The target was a fibronectin type-III domain-containing protein from Sphingobacterium.

Target sequence: MNIKQQALGGFKRASDEAVLAKGKTVLLAMTNNPNFENPNPALAALVEVVDTYEQKLSVARWRRRSTEDTTIKNEARNAVEKMLKRLAFYVTHAADGSLSVLLSSGFDVSGLPQKKDAPTGVTGVNLRDGGQSGQMRLDFDKNKLAKIYEYQICEVDSRGLPGEWNEGYITTSSRHNVIAPLTFLQCYGVRVRAINGYGRSEWSEIVIHVVR

Starting minibinder sequence: DEDEEENRRFLEAVRRHPKPAEEFVRAMDALAGDGDDSDEAYQRRFERVLAAAEGEQAAFLRIILGFAIAMGLSIRDVYLLVKNEGRQLELAEQ

Backbone model:
């Protein structure tokens, strides 16, 4: 077996929100995915640790949170990270060198050929309410290799599944990008990539937000 | 840095020339009927648009081309940037 590409189960300096988002992305990608018939650990176990982490993170973000609340959140985060690491080993083995199978898992993939000087992936993608009803605001971390950014939006259905991506938008700004008009209370997903003269980054994790 | 300044100068030029910018987007859209969204298709459409343009419009399209070349960006990327800049300005005025 000559496996050069692997699913990446670890996190490097990731925010709490990035870990939660990755857990949800992997669940969405692997649920009912014929490439992964018998995931180990079971996806039901991942659902439990992701749901627990989301709950504890919410508590740790309260104005009145205690130090114990932060400790409990960190323990829940560690459980998600450990489970994702175990699942990444399963995915790598199940893919058996198939890049398309690896990419279908929702994990980042190591060992991909890198374009010289192409941008790295966009981090810190955040959606929040815009200044008016029916708007969202998109912010993300500035990417030093990027000259411009592309973002796309999709509707997310009641089952949590992303629909078709739109044509997309290009911006020079990592801050204050307004997405409108949108449907009140509809759930949307957004992804972002960086672009320069040597190429395009991979798409970011999908960030989901309900429009008010 | 140099990319941020180049972006700023380009977007300022787009804002100063709203009619040429709108016509650029309109002309490109008029040629998009085949549904091909490849970079090569956008390049071909741009070449046709530029070849037909005169005066102020041709000068603006050369600004588009110069920015794309200087930054190493495809015409598709620059088209989407111009289109979104107009949209963001409209939303900011609300």
């Amino acid at each position: 077996m000559n496996i050069k590409q692997q699913a990446l189960g670890g996190f490097k300096r990731a925010s709490d929100e990035a870990v939660l988002a990755k857990g949800k992305t992997v669940l969405l990608a692997m649920t009912n995915n014929p490439n992964f018939e018998n995931p180990n650990p079971a996806l039901a176990a991942l659902v439990e640790v992701v749901d627990t982490y989301e709950q504890k993170l919410s508590v740790a973000r309260w104005r009145r949170r205690s130090t114990e609340d932060t400790t409990i959140k960190n323990e829940a985060r560690n459980a998600v990270e450990k489970m994702l690491k175990r699942l990444a080993f399963y995915v790598t083995h199940a893919a058996d060198g198939s890049l398309s199978v690896l990419l279908s898992s929702g994990f980042d993939v190591s060992g991909l050929p890198q374009k010289k000087d192409a941008p790295t992936g966009v981090t810190g993608v955040n959606l929040r309410d815009g200044g008016q009803s029916g708007q969202m605001r998109l912010d993300f971390d500035k990417n030093k290799l990027a000259k411009i950014y592309e973002y796309q939006i999709c509707e997310v259905d009641s089952r949590g599944l992303p629909g078709e991506w739109n044509e997309g938008y290009i911006t020079t700004s990592s801050r204050h990008n307004v997405i409108a008009p949108l449907t009140f209370l509809q759930c949307y997903g957004v992804r972002v990539r960086a672009i320069n003269g040597y190429g395009r980054s991979e798409w970011s994790e999908i960030v989901i937000h309900v429009v008010r | 840095d140099e990319d941020e300044e180049e972006n700023r100068r380009f977007l300022e030029a787009v804002r100063r020339h709203p009619k040429p910018a709108e016509e650029f987007v309109r002309a490109m859209d008029a040629l998009a009927g085949d549904g091909d969204d490849s970079d090569e298709a956008y390049q071909r459409r741009f070449e046709r648009v530029l070849a037909a343009a005169e005066g102020e419009q041709a000068a603006f399209l050369r600004i588009i081309l110069g920015f794309a070349i200087a930054m190493g960006l495809s015409i598709r990327d620059v088209y989407l940037l111009v289109k979104n800049e107009g949209r963001q300005l409209e939303l900011a005025e609300q």

Every structure and every effect on binding described here came from computation, and none was measured in an experiment.

## Trial 1: Leu81→Gly and Leu91→Asp

Two leucines in the binder's fifth helix were replaced together. Leu81 had rested against the target's Ile170, Thr171 and Thr172, and Leu91 against the target's Val178 and Ala180.

The result was a large predicted loss, and the starting design remained the template, the best design so far and the basis for the next trial. The variant could not be placed reliably on the target. Glycine removes a side chain and tends to destabilize helices, while aspartate brings a charge to a nonpolar patch, so either mutation could have been responsible.

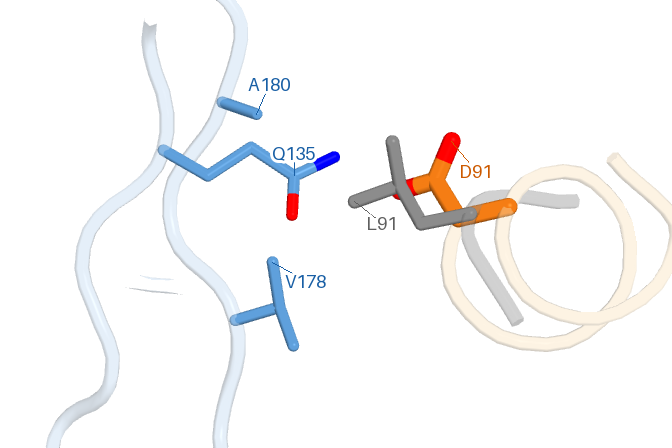
Leu91→Asp near the target's Gln135, Val178 and Ala180, with the old side chain in gray, the new one in orange and target residues in blue. Only one of the repeated predictions is pictured each time, with dashes for its possible hydrogen bonds; the text counts only contacts that most of the models share.

## Trial 2: Leu81→Lys

The binder's Leu81, which lay across the target's Ile170, Thr171 and Thr172, was changed on its own to lysine.

Predicted binding was much weaker, and the template was kept. No dependable model of the complex emerged, so the new contacts were unknown. A likely explanation is that this position became covered on binding, which suited leucine but would have cost lysine's charged tip its surrounding water.

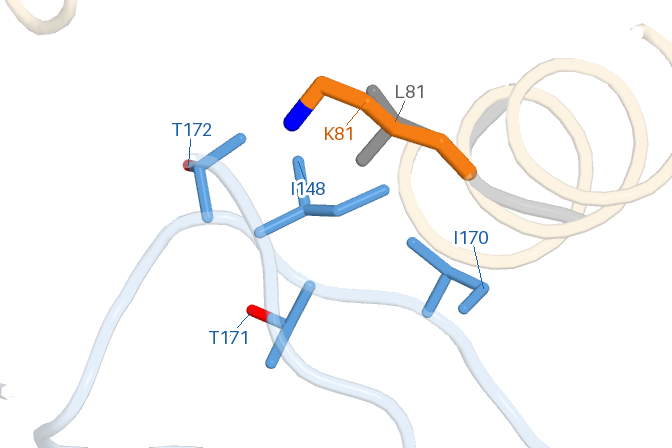
Leu81→Lys beside the target's Ile148, Ile170, Thr171 and Thr172.

## Trial 3: Asn84→Leu

Leucine replaced Asn84 in the binder's fifth helix. On the target, the asparagine had hydrogen-bonded to Tyr151 and the backbone of Ile170 while leaning on Tyr169.

The calculation strongly disfavored the mutation, and it was dropped. Leu84 touched the target's Tyr169 and Thr171, but both hydrogen bonds were gone. The binder's Leu11 and Leu91 also lost contact with the target's Thr172 and Val178, respectively. Leucine is close to asparagine in size, so the polar amide was probably what mattered, perhaps by holding the helix in register with the target strand.

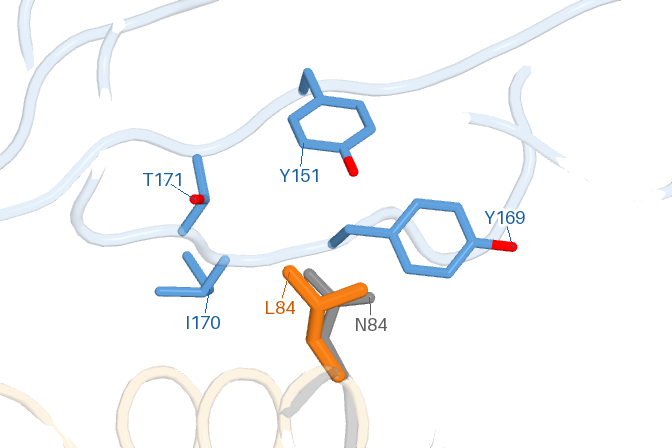
Asn84→Leu among the target's Tyr151, Tyr169, Ile170 and Thr171.

## Trial 4: Leu81→Val and Arg87→Leu

Both mutations fell in the binder's fifth helix. Leu81 had covered the target's Ile170 through Thr172, and Arg87 had donated a hydrogen bond to the backbone of the target's Ala180.

A large predicted loss left the template unchanged, and the variant had no trustworthy bound position. Valine is nonpolar, but it is shorter than leucine and less suited to a helix. A leucine side chain at position 87 cannot make arginine's hydrogen bond. The trial did not separate these possible costs.

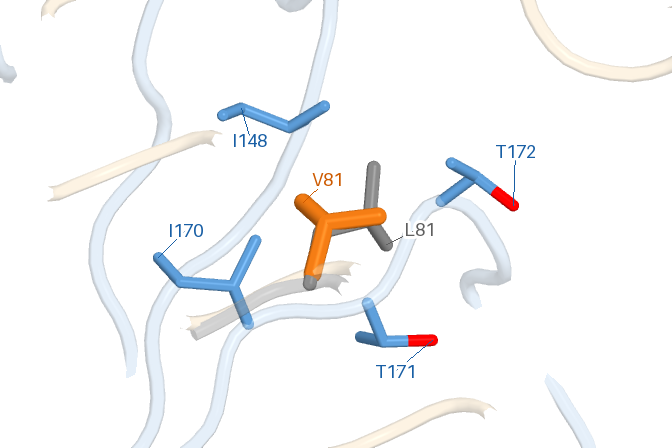
Leu81→Val with the target's Ile148, Ile170, Thr171 and Thr172.

## Trial 5: Asn7→Thr and Leu80→Lys

Asn7, in the binder's first helix, had hydrogen-bonded to the backbone of the target's Lys147 and touched its Thr172. Leu80, in the fifth helix, had sat against the target's Glu167 and Ile170. They became threonine and lysine, respectively.

Predicted binding was about the same, and neither mutation was carried forward. Thr7 kept the Thr172 contact without the hydrogen bond. Lys80 still touched Ile170, and it added a salt bridge to the target's Glu150 and a hydrogen bond to the Glu167 backbone. The backbone of the binder's Gln94 also gained a hydrogen bond to the target's Gln132. However, the binder's Asp39, Arg76 and Lys83 lost their respective salt bridges to the target's Arg200, Glu150 and Glu167. The new polar contacts may simply have offset the lost ones.

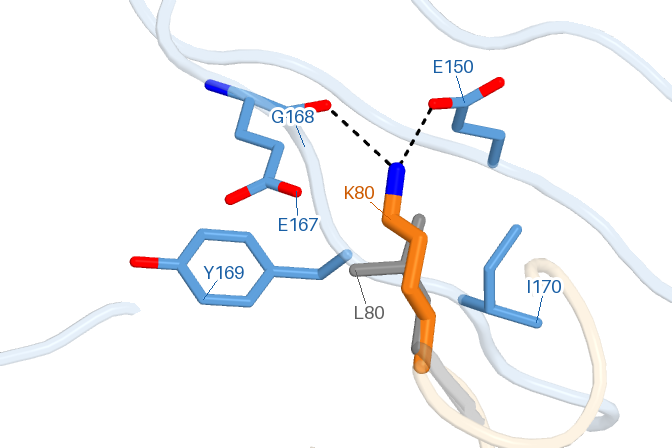
Leu80→Lys alongside the target's Glu150, Glu167, Gly168, Tyr169 and Ile170.

## Trial 6: Gln43→Arg and Leu65→His

Gln43 in the binder's third helix became arginine, and Leu65 in its fourth became histidine. Neither original residue had made a consistent contact with the target.

The pair gave a predicted gain, and this variant became the template. The new residues made no consistent target contact either, but the binder shifted on the target. Direct contacts did not explain the gain. An indirect effect on how the helices sat was possible, and neither mutation could be credited alone.

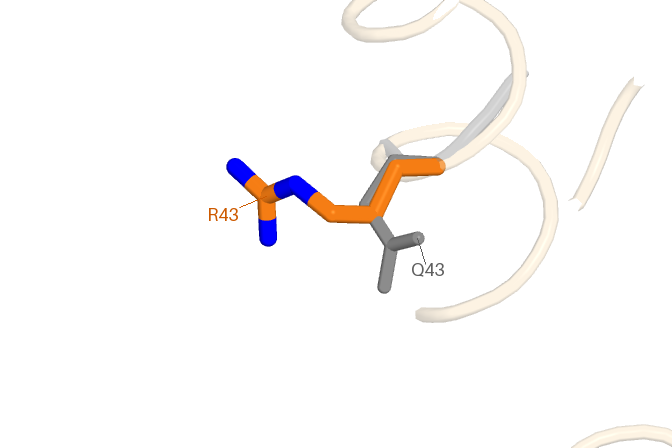
Gln43→Arg, with no target residue near enough to be shown.

## Trial 7: Arg62→Val and Arg76→Tyr

Two binder arginines were replaced. In the new template, Arg62 in the fourth helix rested on the target's Ala29. Arg76 in the fifth formed a salt bridge with the target's Glu150, close to the like charges of its Arg193 and Arg200.

Predicted binding was far weaker, so both arginines stayed. Val62 touched the target's Ala29 and Ser104, while Tyr76 only grazed its Glu167. The binder's Leu80 and Lys83 lost their contacts with Glu167, and its Asp39 lost the bridge to Arg200, although its Glu4 settled against the target's Lys142. Disruption of this charged network may have contributed, but the share of each mutation was unresolved.

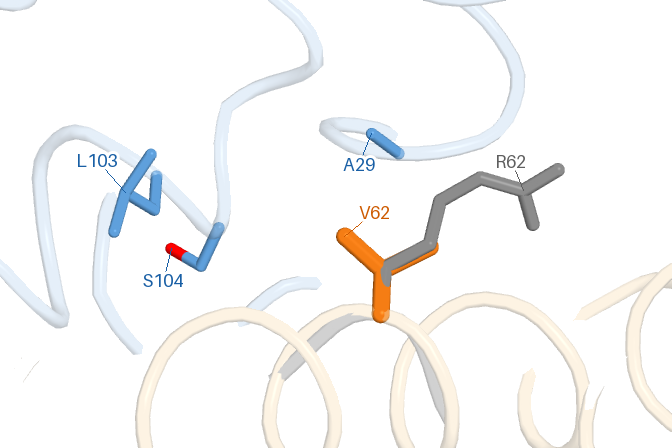
Arg62→Val near the target's Ala29, Leu103 and Ser104.

## Trial 8: Leu80→Met

Methionine took the place of the binder's Leu80, which had contacted the target's Glu167 and Ile170.

The calculation showed no clear preference, and the template kept leucine. Met80 lay against the target's Tyr169 and Ile170, and the binder's Glu4 gained packing with the target's Lys142. The salt bridges from the binder's Asp39 and Arg76 disappeared, though Arg76 also moved clear of the target's positive Arg193. Methionine's flexible, nonpolar chain seemed an adequate substitute for leucine.

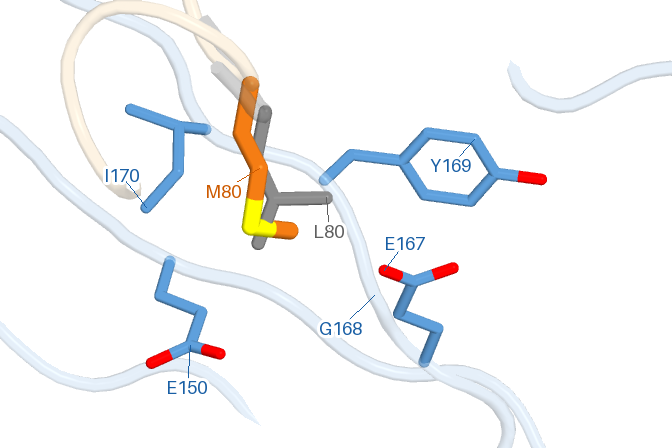
Leu80→Met with the target's Glu150, Glu167, Gly168, Tyr169 and Ile170.

## Trial 9: Arg76→Met and Asn84→Phe

Two polar residues of the binder's fifth helix became nonpolar. Arg76 had paired with the target's Glu150, and Asn84 had hydrogen-bonded to the target's Tyr151 and Ile170 backbone.

This combination was heavily disfavored by the calculation and was discarded. No reliable bound arrangement was found. Losing the Asn84 amide was a plausible cause, given trial 3, but phenylalanine's bulk or the missing charge at position 76 could also have contributed.

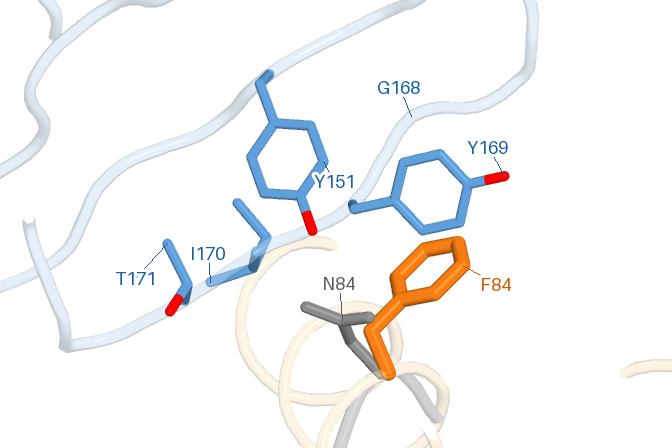
Asn84→Phe beside the target's Tyr151, Gly168, Tyr169, Ile170 and Thr171.

## Trial 10: Leu50→Phe

Leu50, in the binder's third helix, had no lasting contact with the target and was enlarged to phenylalanine.

Predicted binding was stronger, and Phe50 joined Arg43 and His65 in the template. The ring brushed Leu28 in a target helix, and the binder's placement shifted again. So light a contact hardly explained the gain by itself. The larger side chain may have helped seat the binder against this helical part of the target.

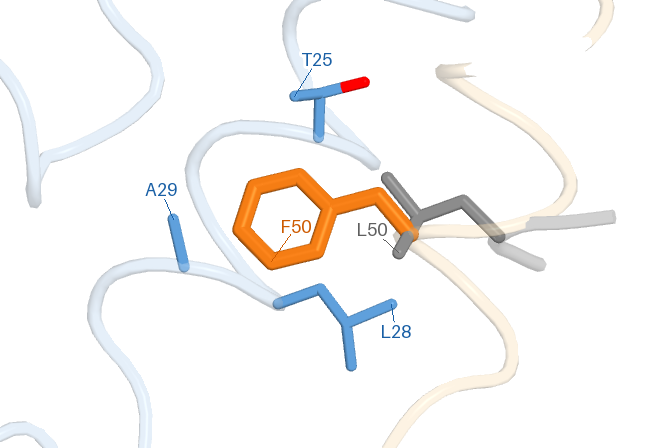
Leu50→Phe near the target's Thr25, Leu28 and Ala29.

## Trial 11: Gly66→Gln

Gly66, in the binder's fourth helix, became glutamine. The glycine had not regularly touched the target.

Predicted binding was essentially unchanged, and the mutation was not kept. Gln66 found no regular partner on the target either. The position apparently had room for a longer side chain but little use for this one.

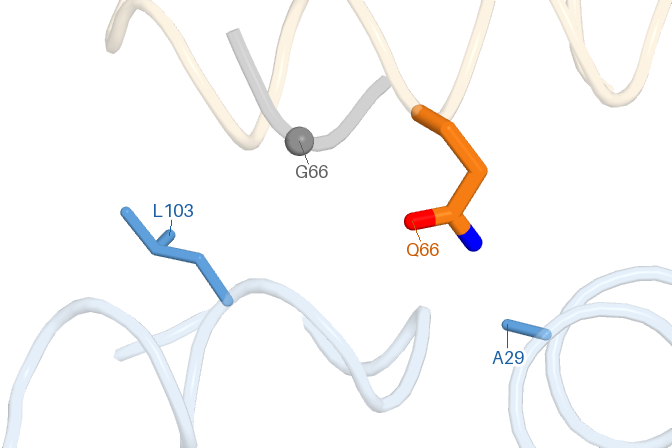
Gly66→Gln with the target's Ala29 and Leu103.

## Trial 12: Leu11→Val

The binder's Leu11, which reached from the first helix to the target's Thr172, was shortened to valine.

A predicted loss followed, and leucine was retained. Val11 scarcely reached Thr172. The binder also lost Asp39's salt bridge to the target's Arg200, Tyr42's hydrogen bond to the target's Glu167, and the hydrogen bond between Met71's backbone and the target's Lys147. Its Glu4 gained packing against the target's Lys142. Leucine's extra length probably supported the first helix on the target in a way that helped other contacts line up.

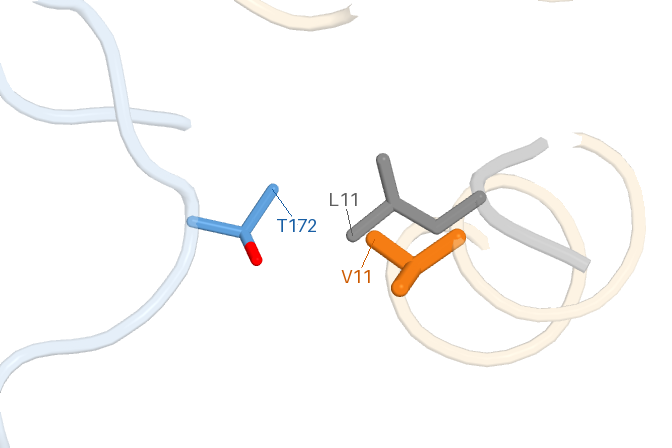
Leu11→Val next to the target's Thr172.

## Trial 13: Leu80→Asn

The binder's Leu80, lying against the target's Glu167 and Ile170, was changed to asparagine.

The calculation disfavored this mutation, so the template stood. Asn80 touched only Ile170. As in trial 12, the binder's Asp39, Tyr42 and Met71 lost polar contacts while its Glu4 gained packing. Methionine had been tolerated here, as had lysine alongside Asn7→Thr, which suggested that the position needed a stretch of nonpolar side chain that asparagine lacked.

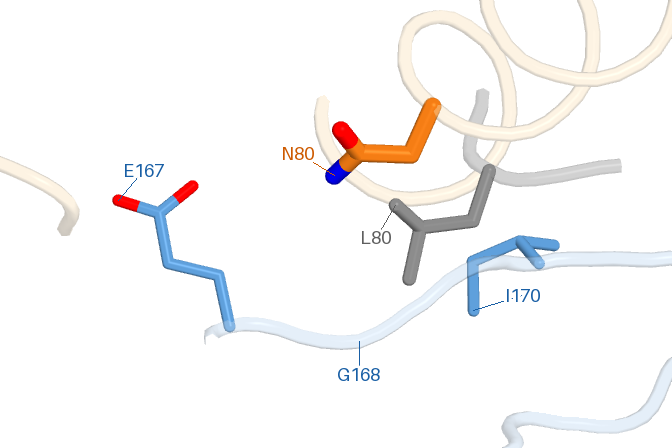
Leu80→Asn beside the target's Glu167, Gly168 and Ile170.

## Trial 14: His65→Gln

His65, introduced into the binder's fourth helix in trial 6, had no persistent target contact and was replaced by glutamine.

There was no appreciable predicted gain or loss, and histidine stayed. Gln65 likewise made no persistent contact. The histidine ring therefore seemed dispensable, although this did not reveal whether the earlier gain came from removing Leu65, adding Arg43 or both.

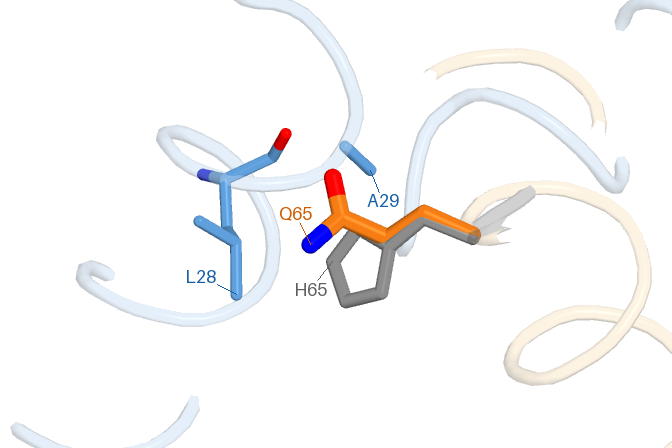
His65→Gln with the target's Leu28 and Ala29.

## Trial 15: Arg62→Met

Methionine replaced the binder's Arg62, which in this template made only glancing contact with the target's Ala29 and Asn33.

Predicted binding was weaker, and the mutation was set aside. Met62 nestled against the target's Ala29 and Ser104, and the binder moved. Closer local packing thus brought no overall benefit. Arginine's charge or reach may have helped orient the binder, though its contacts gave no clear explanation.

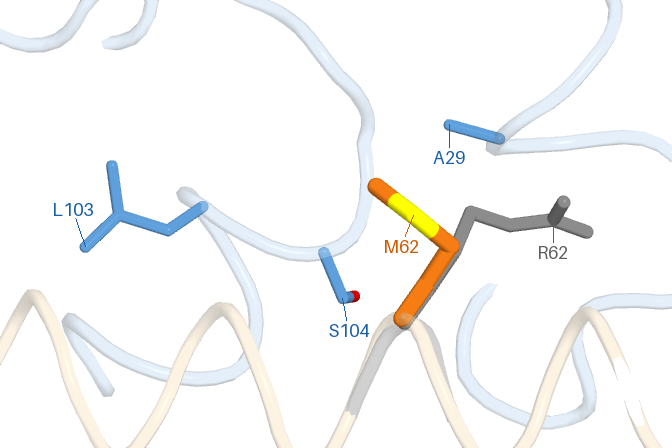
Arg62→Met near the target's Ala29, Leu103 and Ser104.

## Trial 16: Arg62→Gln

The binder's Arg62, lightly touching the target's Ala29 and Asn33, was changed to glutamine, which is polar but uncharged.

The outcome was a predicted loss, and the template kept arginine. Gln62 rested on the target's Ala29, and the binder again changed position. With both a nonpolar and a neutral polar replacement disfavored, something particular to arginine, possibly its charge or length, appeared to matter.

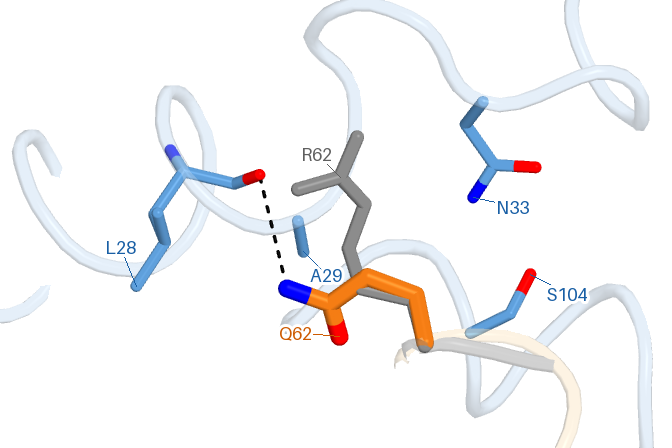
Arg62→Gln among the target's Leu28, Ala29, Asn33 and Ser104.

## The final design

The best design was the template from trial 10, carrying Gln43→Arg, Leu50→Phe and Leu65→His. Its predicted binding was far stronger than that of the starting design, and its interface was modelled with confidence.

Final sequence: DEDEEENRRFLEAVRRHPKPAEEFVRAMDALAGDGDDSDEAYRRRFERVFAAAEGEQAAFLRIIHGFAIAMGLSIRDVYLLVKNEGRQLELAEQ

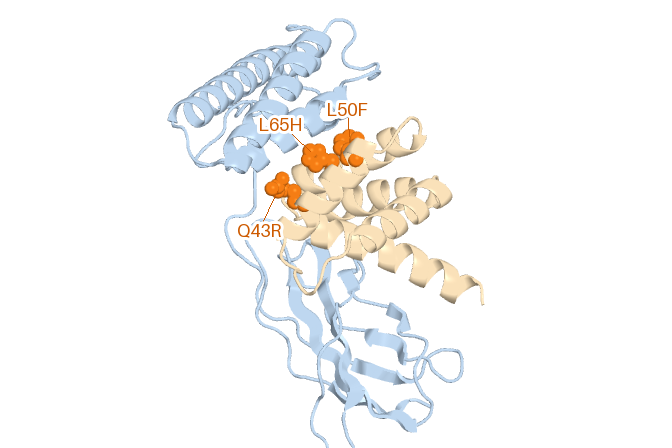
The final complex, with the target in pale blue, the binder in pale orange and the side chains that differ from the start as orange spheres.

## What the predictions favored

The predictions favored a binder whose fifth helix lay along the target from Glu167 to Ala180. The clearest preferences were for a nonpolar leucine at binder position 81, over the target's Ile170 to Thr172, and for asparagine at 84, hydrogen-bonded to the target's Tyr151 and Ile170 backbone. Binder position 80 suited a side chain with nonpolar length, such as leucine or methionine, and position 11 suited leucine's reach. The binder's Arg76, Arg87 and Leu91 added a salt bridge, a hydrogen bond and nonpolar packing, respectively, but each was changed only alongside another residue, so their individual importance remained uncertain.

The predicted gains came from outside this core, with phenylalanine at binder position 50 and the Arg43 and His65 pair, and both coincided with a shift in placement. Arginine was preferred at 62 despite its light contacts. The calculation argued against putting lysine at 81, removing the amide at 84, shortening 11 to valine, placing a short polar residue at 80, or neutralizing 62.